Designing a nanobody against a 2Fe-2S ferredoxin

The target is a 2Fe-2S ferredoxin from Alteromonadaceae: MTIIKYVDAENNVTEVEAETGESIMSLAVNNMVDGIVGECGGAQACATCHCYLDNKYAKHFSEMSEMEEAMLESAPQRTETSRLSCQLMLKDDTPDIEVSLPSSQY

The starting nanobody, numbered sequentially rather than by an antibody scheme: QVQLQESGGGLVEAGGSLRLSCLGSGLVDSLYMEGWFRQAPGKEREFVASIMISDGSTNYADSVKGRFTISRDNAKNTVYLQMSSLKPEDTAVYYCAGLRLGARKVWGQGTQVTVSS

Structure prediction before any mutation:
Amino acid sequence: MTIIKYVDAENNVTEVEAETGESIMSLAVNNMVDGIVGECGGAQACATCHCYLDNKYAKHFSEMSEMEEAMLESAPQRTETSRLSCQLMLKDDTPDIEVSLPSSQY
Amino acid sequence: QVQLQESGGGLVEAGGSLRLSCLGSGLVDSLYMEGWFRQAPGKEREFVASIMISDGSTNYADSVKGRFTISRDNAKNTVYLQMSSLKPEDTAVYYCAGLRLGARKVWGQGTQVTVSS
Repeated sequence: MTIIKYVDAENNVTEVEAETGESIMSLAVNNMVDGIVGECGGAQACATCHCYLDNKYAKHFSEMSEMEEAMLESAPQRTETSRLSCQLMLKDDTPDIEVSLPSSQY
Repeated sequence: QVQLQESGGGLVEAGGSLRLSCLGSGLVDSLYMEGWFRQAPGKEREFVASIMISDGSTNYADSVKGRFTISRDNAKNTVYLQMSSLKPEDTAVYYCAGLRLGARKVWGQGTQVTVSS
């Protein structure tokens, strides 16, 4: 089974079993993981599902769309590894993934 | 300053039903999500069910899908867990939890549920 690790800004790790067809955001929200809000429900109308995805995992997910990039410009603490977790879709062949969470979504 | 208090735990025969309640007090408007976790002796605390306060959407652990139902009475600031078709492996301390913006999860004190065979 695939495990998704959410590492918060204080280095606390939360592990959740992946479900195919869920996004990294929806999995976190559905399992009450601290630090991901998803205020717009994944509609790319907010940036409250901001996370950091190391480049070594990038090949397992689709490239950032123009809409995602535009929303990330409003995200606090944006870096080169920033993604909206609602856009990171889990598949049957997705390996174990680790994402880091910013200290604030606002 | 959010306090959560569980009630409704007890002893029940396998196949039976039980309803847990979680009353919120204090700064309850700071919560955006509530849910239930459980912890059996010698095991880690595990997720059971959650409800999003804004739209009422719910999620369940696979082990309880079809048997447990989470609901919320917004006027009473109370979350319920209706448990049906209970099994001995459901035996645990059940904890209410709430998510707040910018703070760690708030926890209740727990209520014991024991399912006898």

All structures and binding effects here are model predictions, so experiments might show something different.

1. Is the G98L variant predicted to be the better binder? No, it is predicted to be worse. G98, in the binder's CDR3, only grazes the target's M32, and with leucine there the complex has no reliable pose. Leucine may fit this spot poorly, but the contacts do not say why. The starting design remains the baseline.

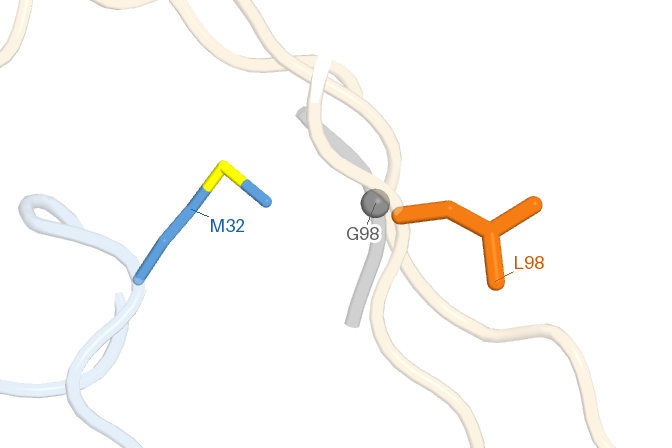
G98L beside the target's M32, with the old side chain gray, the new one orange and target residues blue. In every panel, a dashed line is a polar contact in that particular model; the discussion ignores those that don't recur across predictions.

2. Good or bad for binding: G35W with L99W? Bad, according to the prediction. The binder's G35 in CDR1 brushes the target's M32, and L99 in CDR3 rests against it. The variant cannot be placed with confidence. Two tryptophans could crowd the space around that methionine, though we cannot blame either separately.

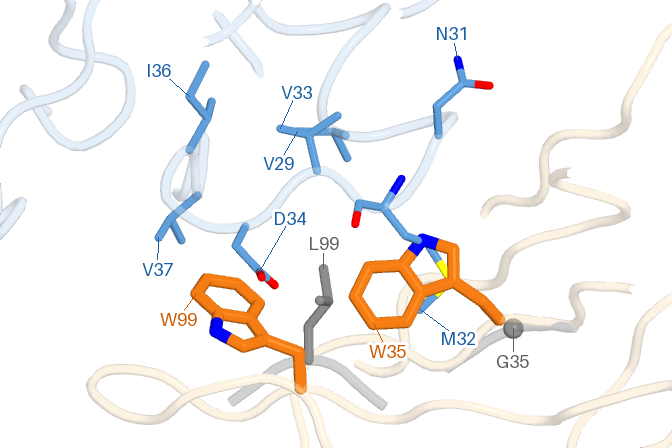
L99W and G35W laid onto the baseline pose, near the target's M32, D34 and V37.

3. What consequence do Y32W, E34D, N59Y and R104L have for binding? It is predicted to weaken. In the baseline, Y32 lies against the target's V37, E34 skims its M32, N59 hydrogen-bonds to its N30 backbone, and R104 forms a salt bridge with its E10. No dependable pose remains. Leucine cannot pair with a carboxylate, which is one plausible cost among these mutations.

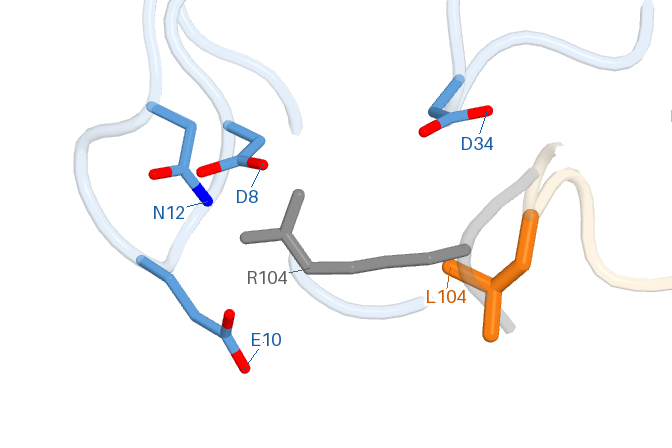
R104L near the target's D8, E10, N12 and D34.

4. How does a variant with G35E, N59G, L99T and L101I compare with the baseline in affinity? It is predicted to fall short, and its placement is uncertain. Glycine removes the side chain that meets the target's N30, while glutamate puts a charge near its oily M32. The two CDR3 mutations also reshape side chains touching the target's M32, V37 and Y106. Any of these could matter.

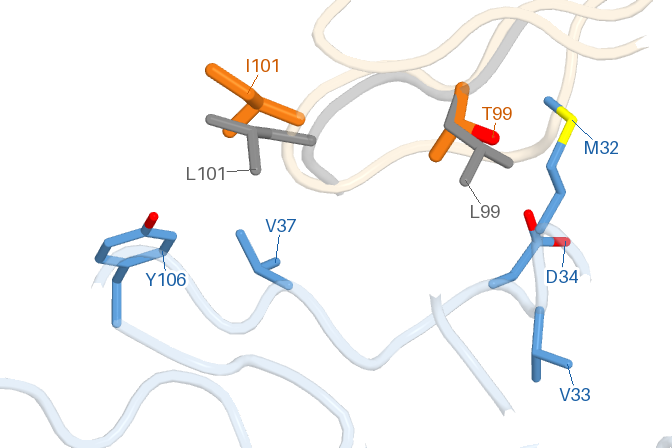
L101I and L99T laid onto the baseline pose, near the target's M32, V37 and Y106.

5. Suppose we introduce S50K and L99D: what happens to binding? Predicted binding decreases. The binder's S50, in CDR2, hydrogen-bonds to the target's N30 backbone, and both S50 and L99 contact its M32. No convincing pose emerges. Charged groups are costly to bury, so flanking a methionine with them is probably unfavorable.

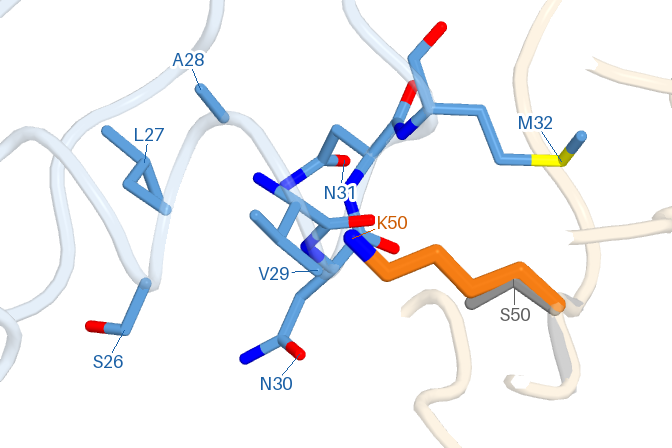
S50K laid onto the baseline pose, near the target's V29, N30, N31 and M32.

6. Would adding D29S, N59H, G98F and A103D improve our binder? Yes, the prediction is an improvement, and all four enter the baseline. H59 stays against the target's N30, but trades the backbone hydrogen bond for one to its E19, a suitable partner for histidine's ring NH. The binder's S29 makes no lasting contact, while F98 and D103 just brush the target's M32 and D34, respectively. Elsewhere, the binder's F47 leaves N30 and its D62 nears the like-charged target E17. The new bond may help, but no mutation is isolated. Notice that phenylalanine is accommodated at 98, so bulk alone is unlikely to explain round 1.

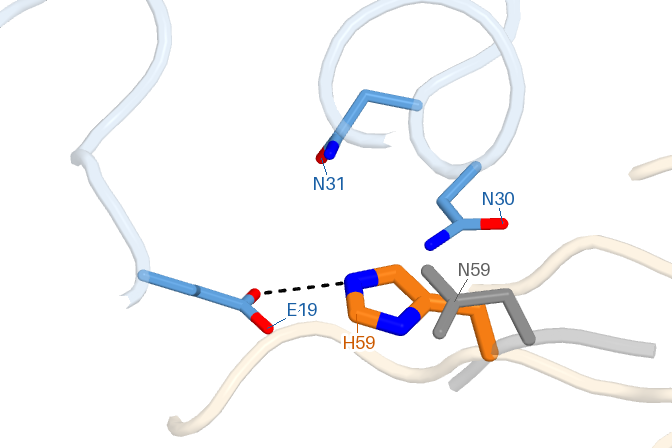
N59H with the target's E19, N30 and N31.

7. Is the S50A variant predicted to bind better? No, far worse. Serine bonds to the backbone of the target's N30 while nestling against its M32, and with alanine there is no trustworthy pose. Only a hydroxyl has gone, which suggests that this hydrogen bond anchors CDR2 to the target's helix.

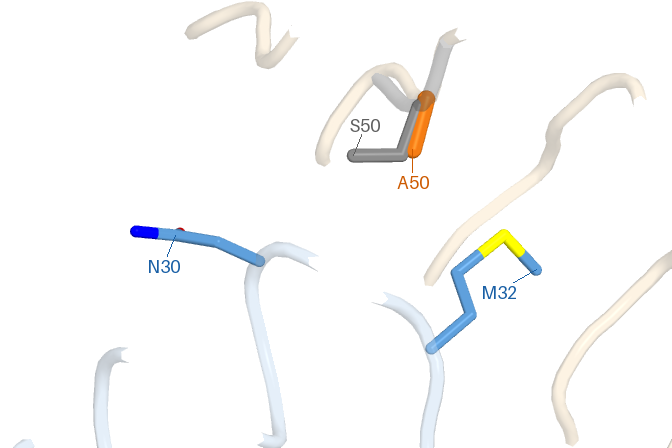
S50A laid onto the baseline pose, beside the target's N30 and M32.

8. Good or bad for binding: Y32M, L99M, D103K and R104Y? Very bad, in the prediction, with no settled pose. In this baseline Y32 has no stable contact, L99 meets the target's M32, and D103 skims its D34. R104 forms salt bridges with the target's D8 and E10. Tyrosine cannot supply that positive charge, a likely cost, although three other mutations accompany it.

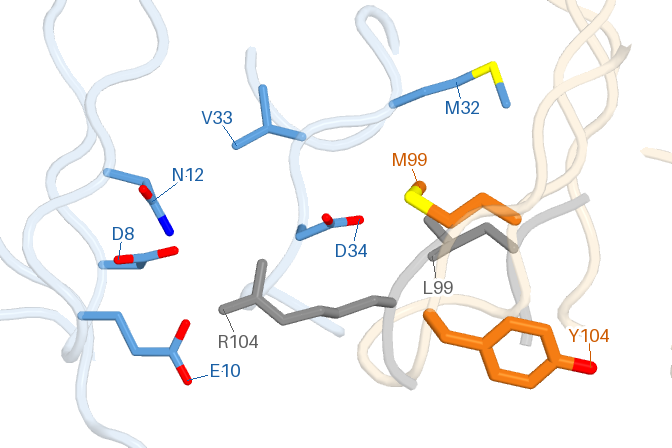
L99M and R104Y near the target's D8, E10, M32 and D34.

9. What does K105I do to binding? Predicted binding becomes much weaker. This CDR3 lysine lies along the target's M32 and D34, hydrogen-bonds to the M32 backbone, and makes both a backbone hydrogen bond and a salt bridge with D34. The variant has no reliable pose. Isoleucine keeps some hydrocarbon but lacks the reach and charged tip that this acidic loop appears to need.

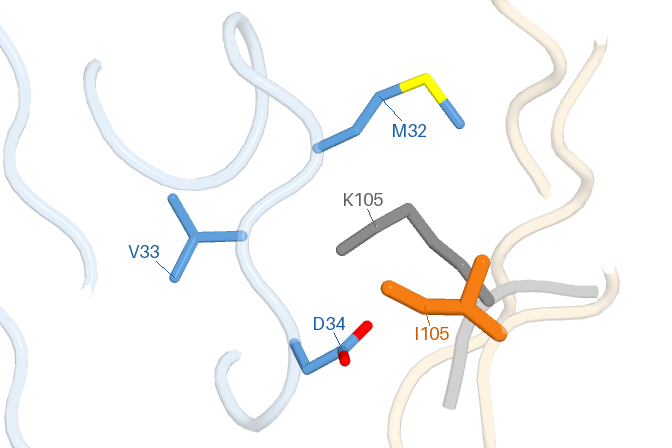
K105I laid onto the baseline pose, beside the target's M32, V33 and D34.

10. How does a variant with L99S and G102R compare in affinity? It is predicted to outperform the baseline, and both mutations are carried forward. Serine merely grazes the target's M32, where leucine sat snugly. Position 102 goes from brushing the target's V37 to resting on its Y106, and arginine's flat, charged end suits an aromatic ring. We cannot divide the credit, but leucine at 99 is evidently dispensable in this pairing.

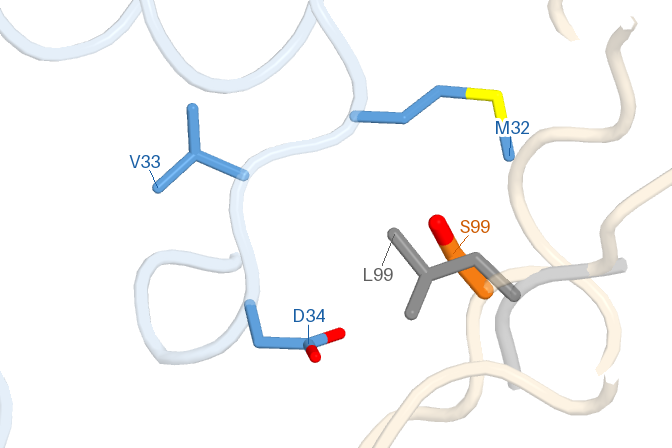
L99S near the target's M32, V33 and D34.

11. If we make M52D, H59N, F98L and R104Y, what happens to binding? It is predicted to drop sharply, leaving the pose unresolved. The baseline's M52 and F98 only skim the target's V29 and M32, respectively. H59 and R104, however, engage its E19 and E10. Replacing both partners of these glutamates while adding a negative charge may be too much against an acidic target.

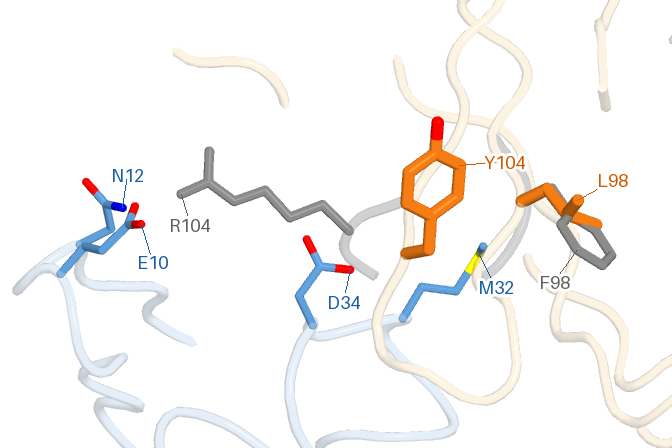
R104Y and F98L laid onto the baseline pose, near the target's E10, M32 and D34.

12. Would Y32I, H59N, S99R and L101F improve on the baseline? No, a large setback is predicted. The binder's Y32, S99 and L101 make only glancing contacts, around the target's V29, M32 and V37, while H59 bonds to its E19. The variant finds no credible pose. Asparagine may not reach that glutamate, and arginine may crowd the methionine, but these causes cannot be separated.

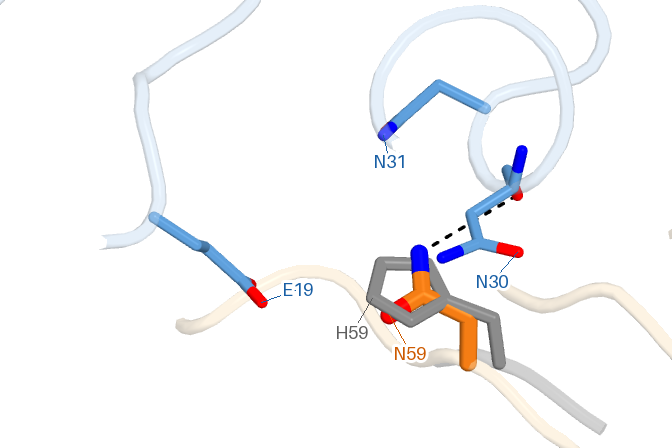
H59N with the target's E19, N30 and N31.

13. Is a variant with Y32F, E34M, S54A and L101K predicted to be the better binder? Yes, and it becomes the baseline. K101 settles against the target's V37, which leucine only brushed, and its positive charge should suit the nearby target E39. F32 lightly touches the target's V29, I36 and V37, all nonpolar. The binder's M34 still just grazes the target's M32, A54 makes no steady contact, and R104 gains a salt bridge to the target's D8. The gain belongs to the set as a whole.

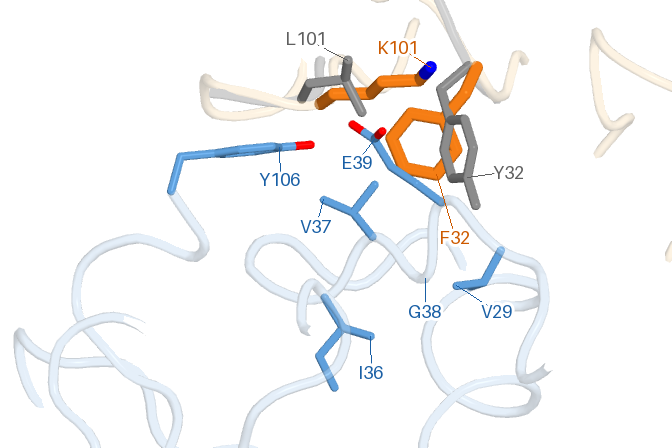
L101K and Y32F near the target's V29, I36, V37, E39 and Y106.

14. Good or bad for binding: M52S? Very good, by prediction, and we keep it. The CDR2 methionine hardly reaches the target's V29, and serine makes no lasting contact at all. The new contacts appear elsewhere: F32 now presses on the target's V29 and V37, and K101 on its Y106. Perhaps the smaller side chain lets the other loops seat more closely.

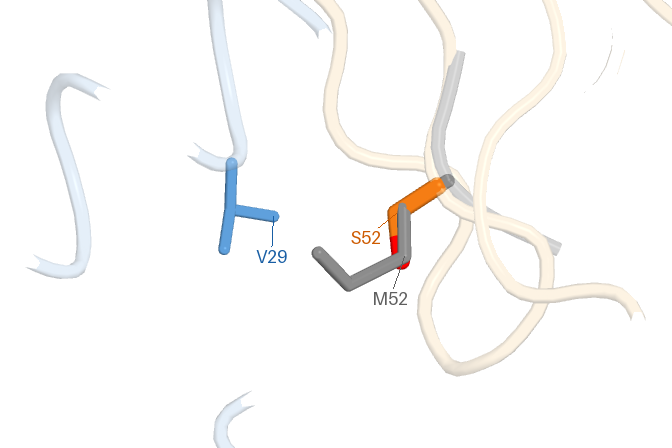
M52S near the target's V29.

15. What consequence do M33R, S99A, K101H and R102Y have? Binding is predicted to weaken. R33 keeps methionine's contacts with the target's V29 and M32, and adds hydrogen bonds to its N30 and V29 backbone. A99 still skims M32, and Y102 still meets the target's Y106. But H101 replaces lysine's salt bridge to the target's E39 with a hydrogen bond and loses Y106, while the binder's F32 slips off V29. Those losses may outweigh the added bonds.

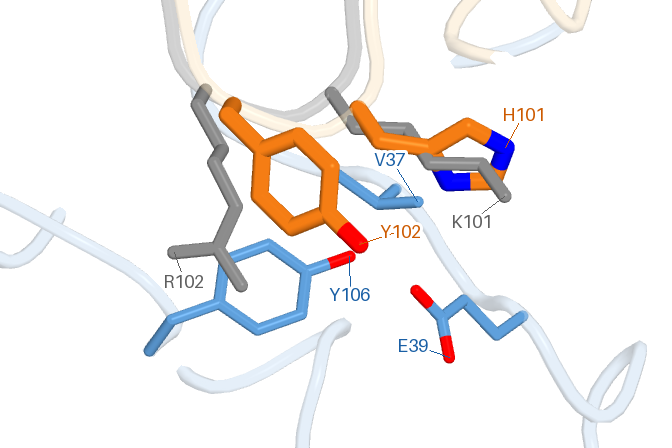
K101H and R102Y with the target's V37, E39 and Y106.

16. How does the F32I variant compare in affinity? It is predicted to fall far short of the baseline. The CDR1 phenylalanine lies against both V29 and V37 of the target, whereas isoleucine scarcely reaches either. Both side chains are hydrophobic, so the ring's size and shape seem to be what counts.

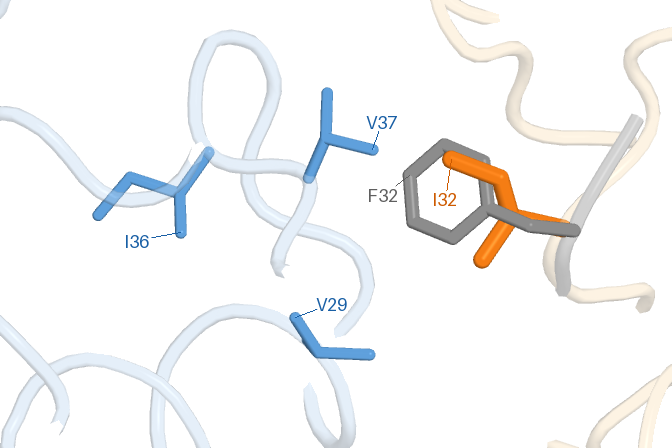
F32I near the target's V29, I36 and V37.

17. Suppose we introduce F32G, G35T, S99N and R104Q: what happens? Predicted binding falls steeply, and no pose is well supported. Glycine removes the ring between the target's V29 and V37, and glutamine removes the charge paired with its E10. Positions 35 and 99 both grow beside the target's M32. Given round 16, losing the ring probably contributes.

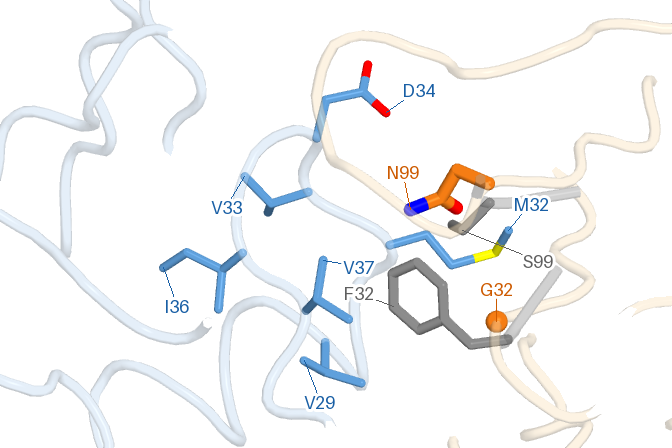
F32G and S99N laid onto the baseline pose, near the target's V29, M32 and V37.

18. Would F32I together with S99A improve our binder? No, the prediction is a major setback. I32 holds no steady contact with the target's valines, and A99 grazes its M32 just as serine does. The binder's M33 gains contact with the target's N30, but K101 loses its Y106. F32I alone also fares far worse, so it is the likely cause, and alanine offers no rescue.

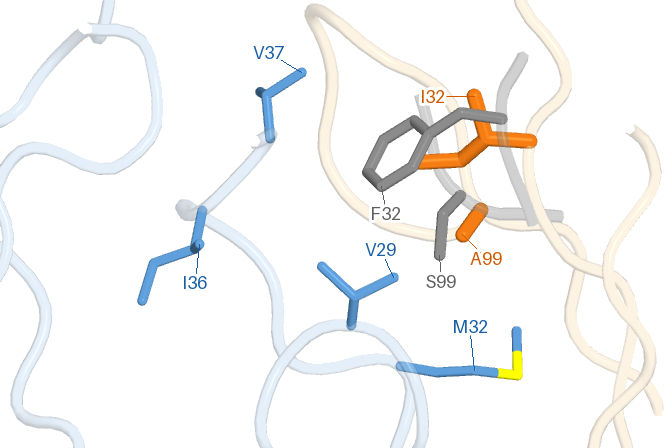
F32I and S99A near the target's V29, M32, I36 and V37.

The best design overall comes from round 14 and combines the mutations of rounds 6, 10, 13 and 14. It has a confidently modelled interface and is predicted to bind far better than the start.

Its sequence is: QVQLQESGGGLVEAGGSLRLSCLGSGLVSSLFMMGWFRQAPGKEREFVASISIADGSTHYADSVKGRFTISRDNAKNTVYLQMSSLKPEDTAVYYCAFSRKRDRKVWGQGTQVTVSS

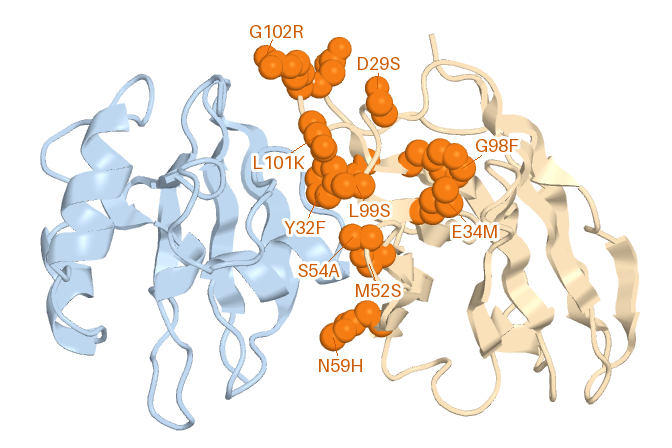
The final complex, with the target pale blue, the binder pale orange and side chains that differ from the start as orange spheres.

So what does this target want? The predictions favor a mostly nonpolar cradle for its M32, formed by the binder's M33, F37 and F47 together with S50, whose hydroxyl bonds to the target's N30 backbone. They favor phenylalanine at binder position 32, spanning the target's V29 and V37, and a small serine at 52.

Around that center, they favor partners for the target's acids: K105 for D34, R104 for E10, K101 for E39 and a hydrogen-bonding H59 for E19, with K101 and R102 also resting on the target's Y106. The evidence is clearest at 32, 50, 52 and 105, where single mutations isolate the effect.

The predictions argue against shrinking the ring at 32, removing the hydroxyl at 50 or giving up the lysine at 105. Less certainly, since these changes come in groups, they also discourage neutralizing R104, enlarging G35, or placing bulky or charged side chains at 99.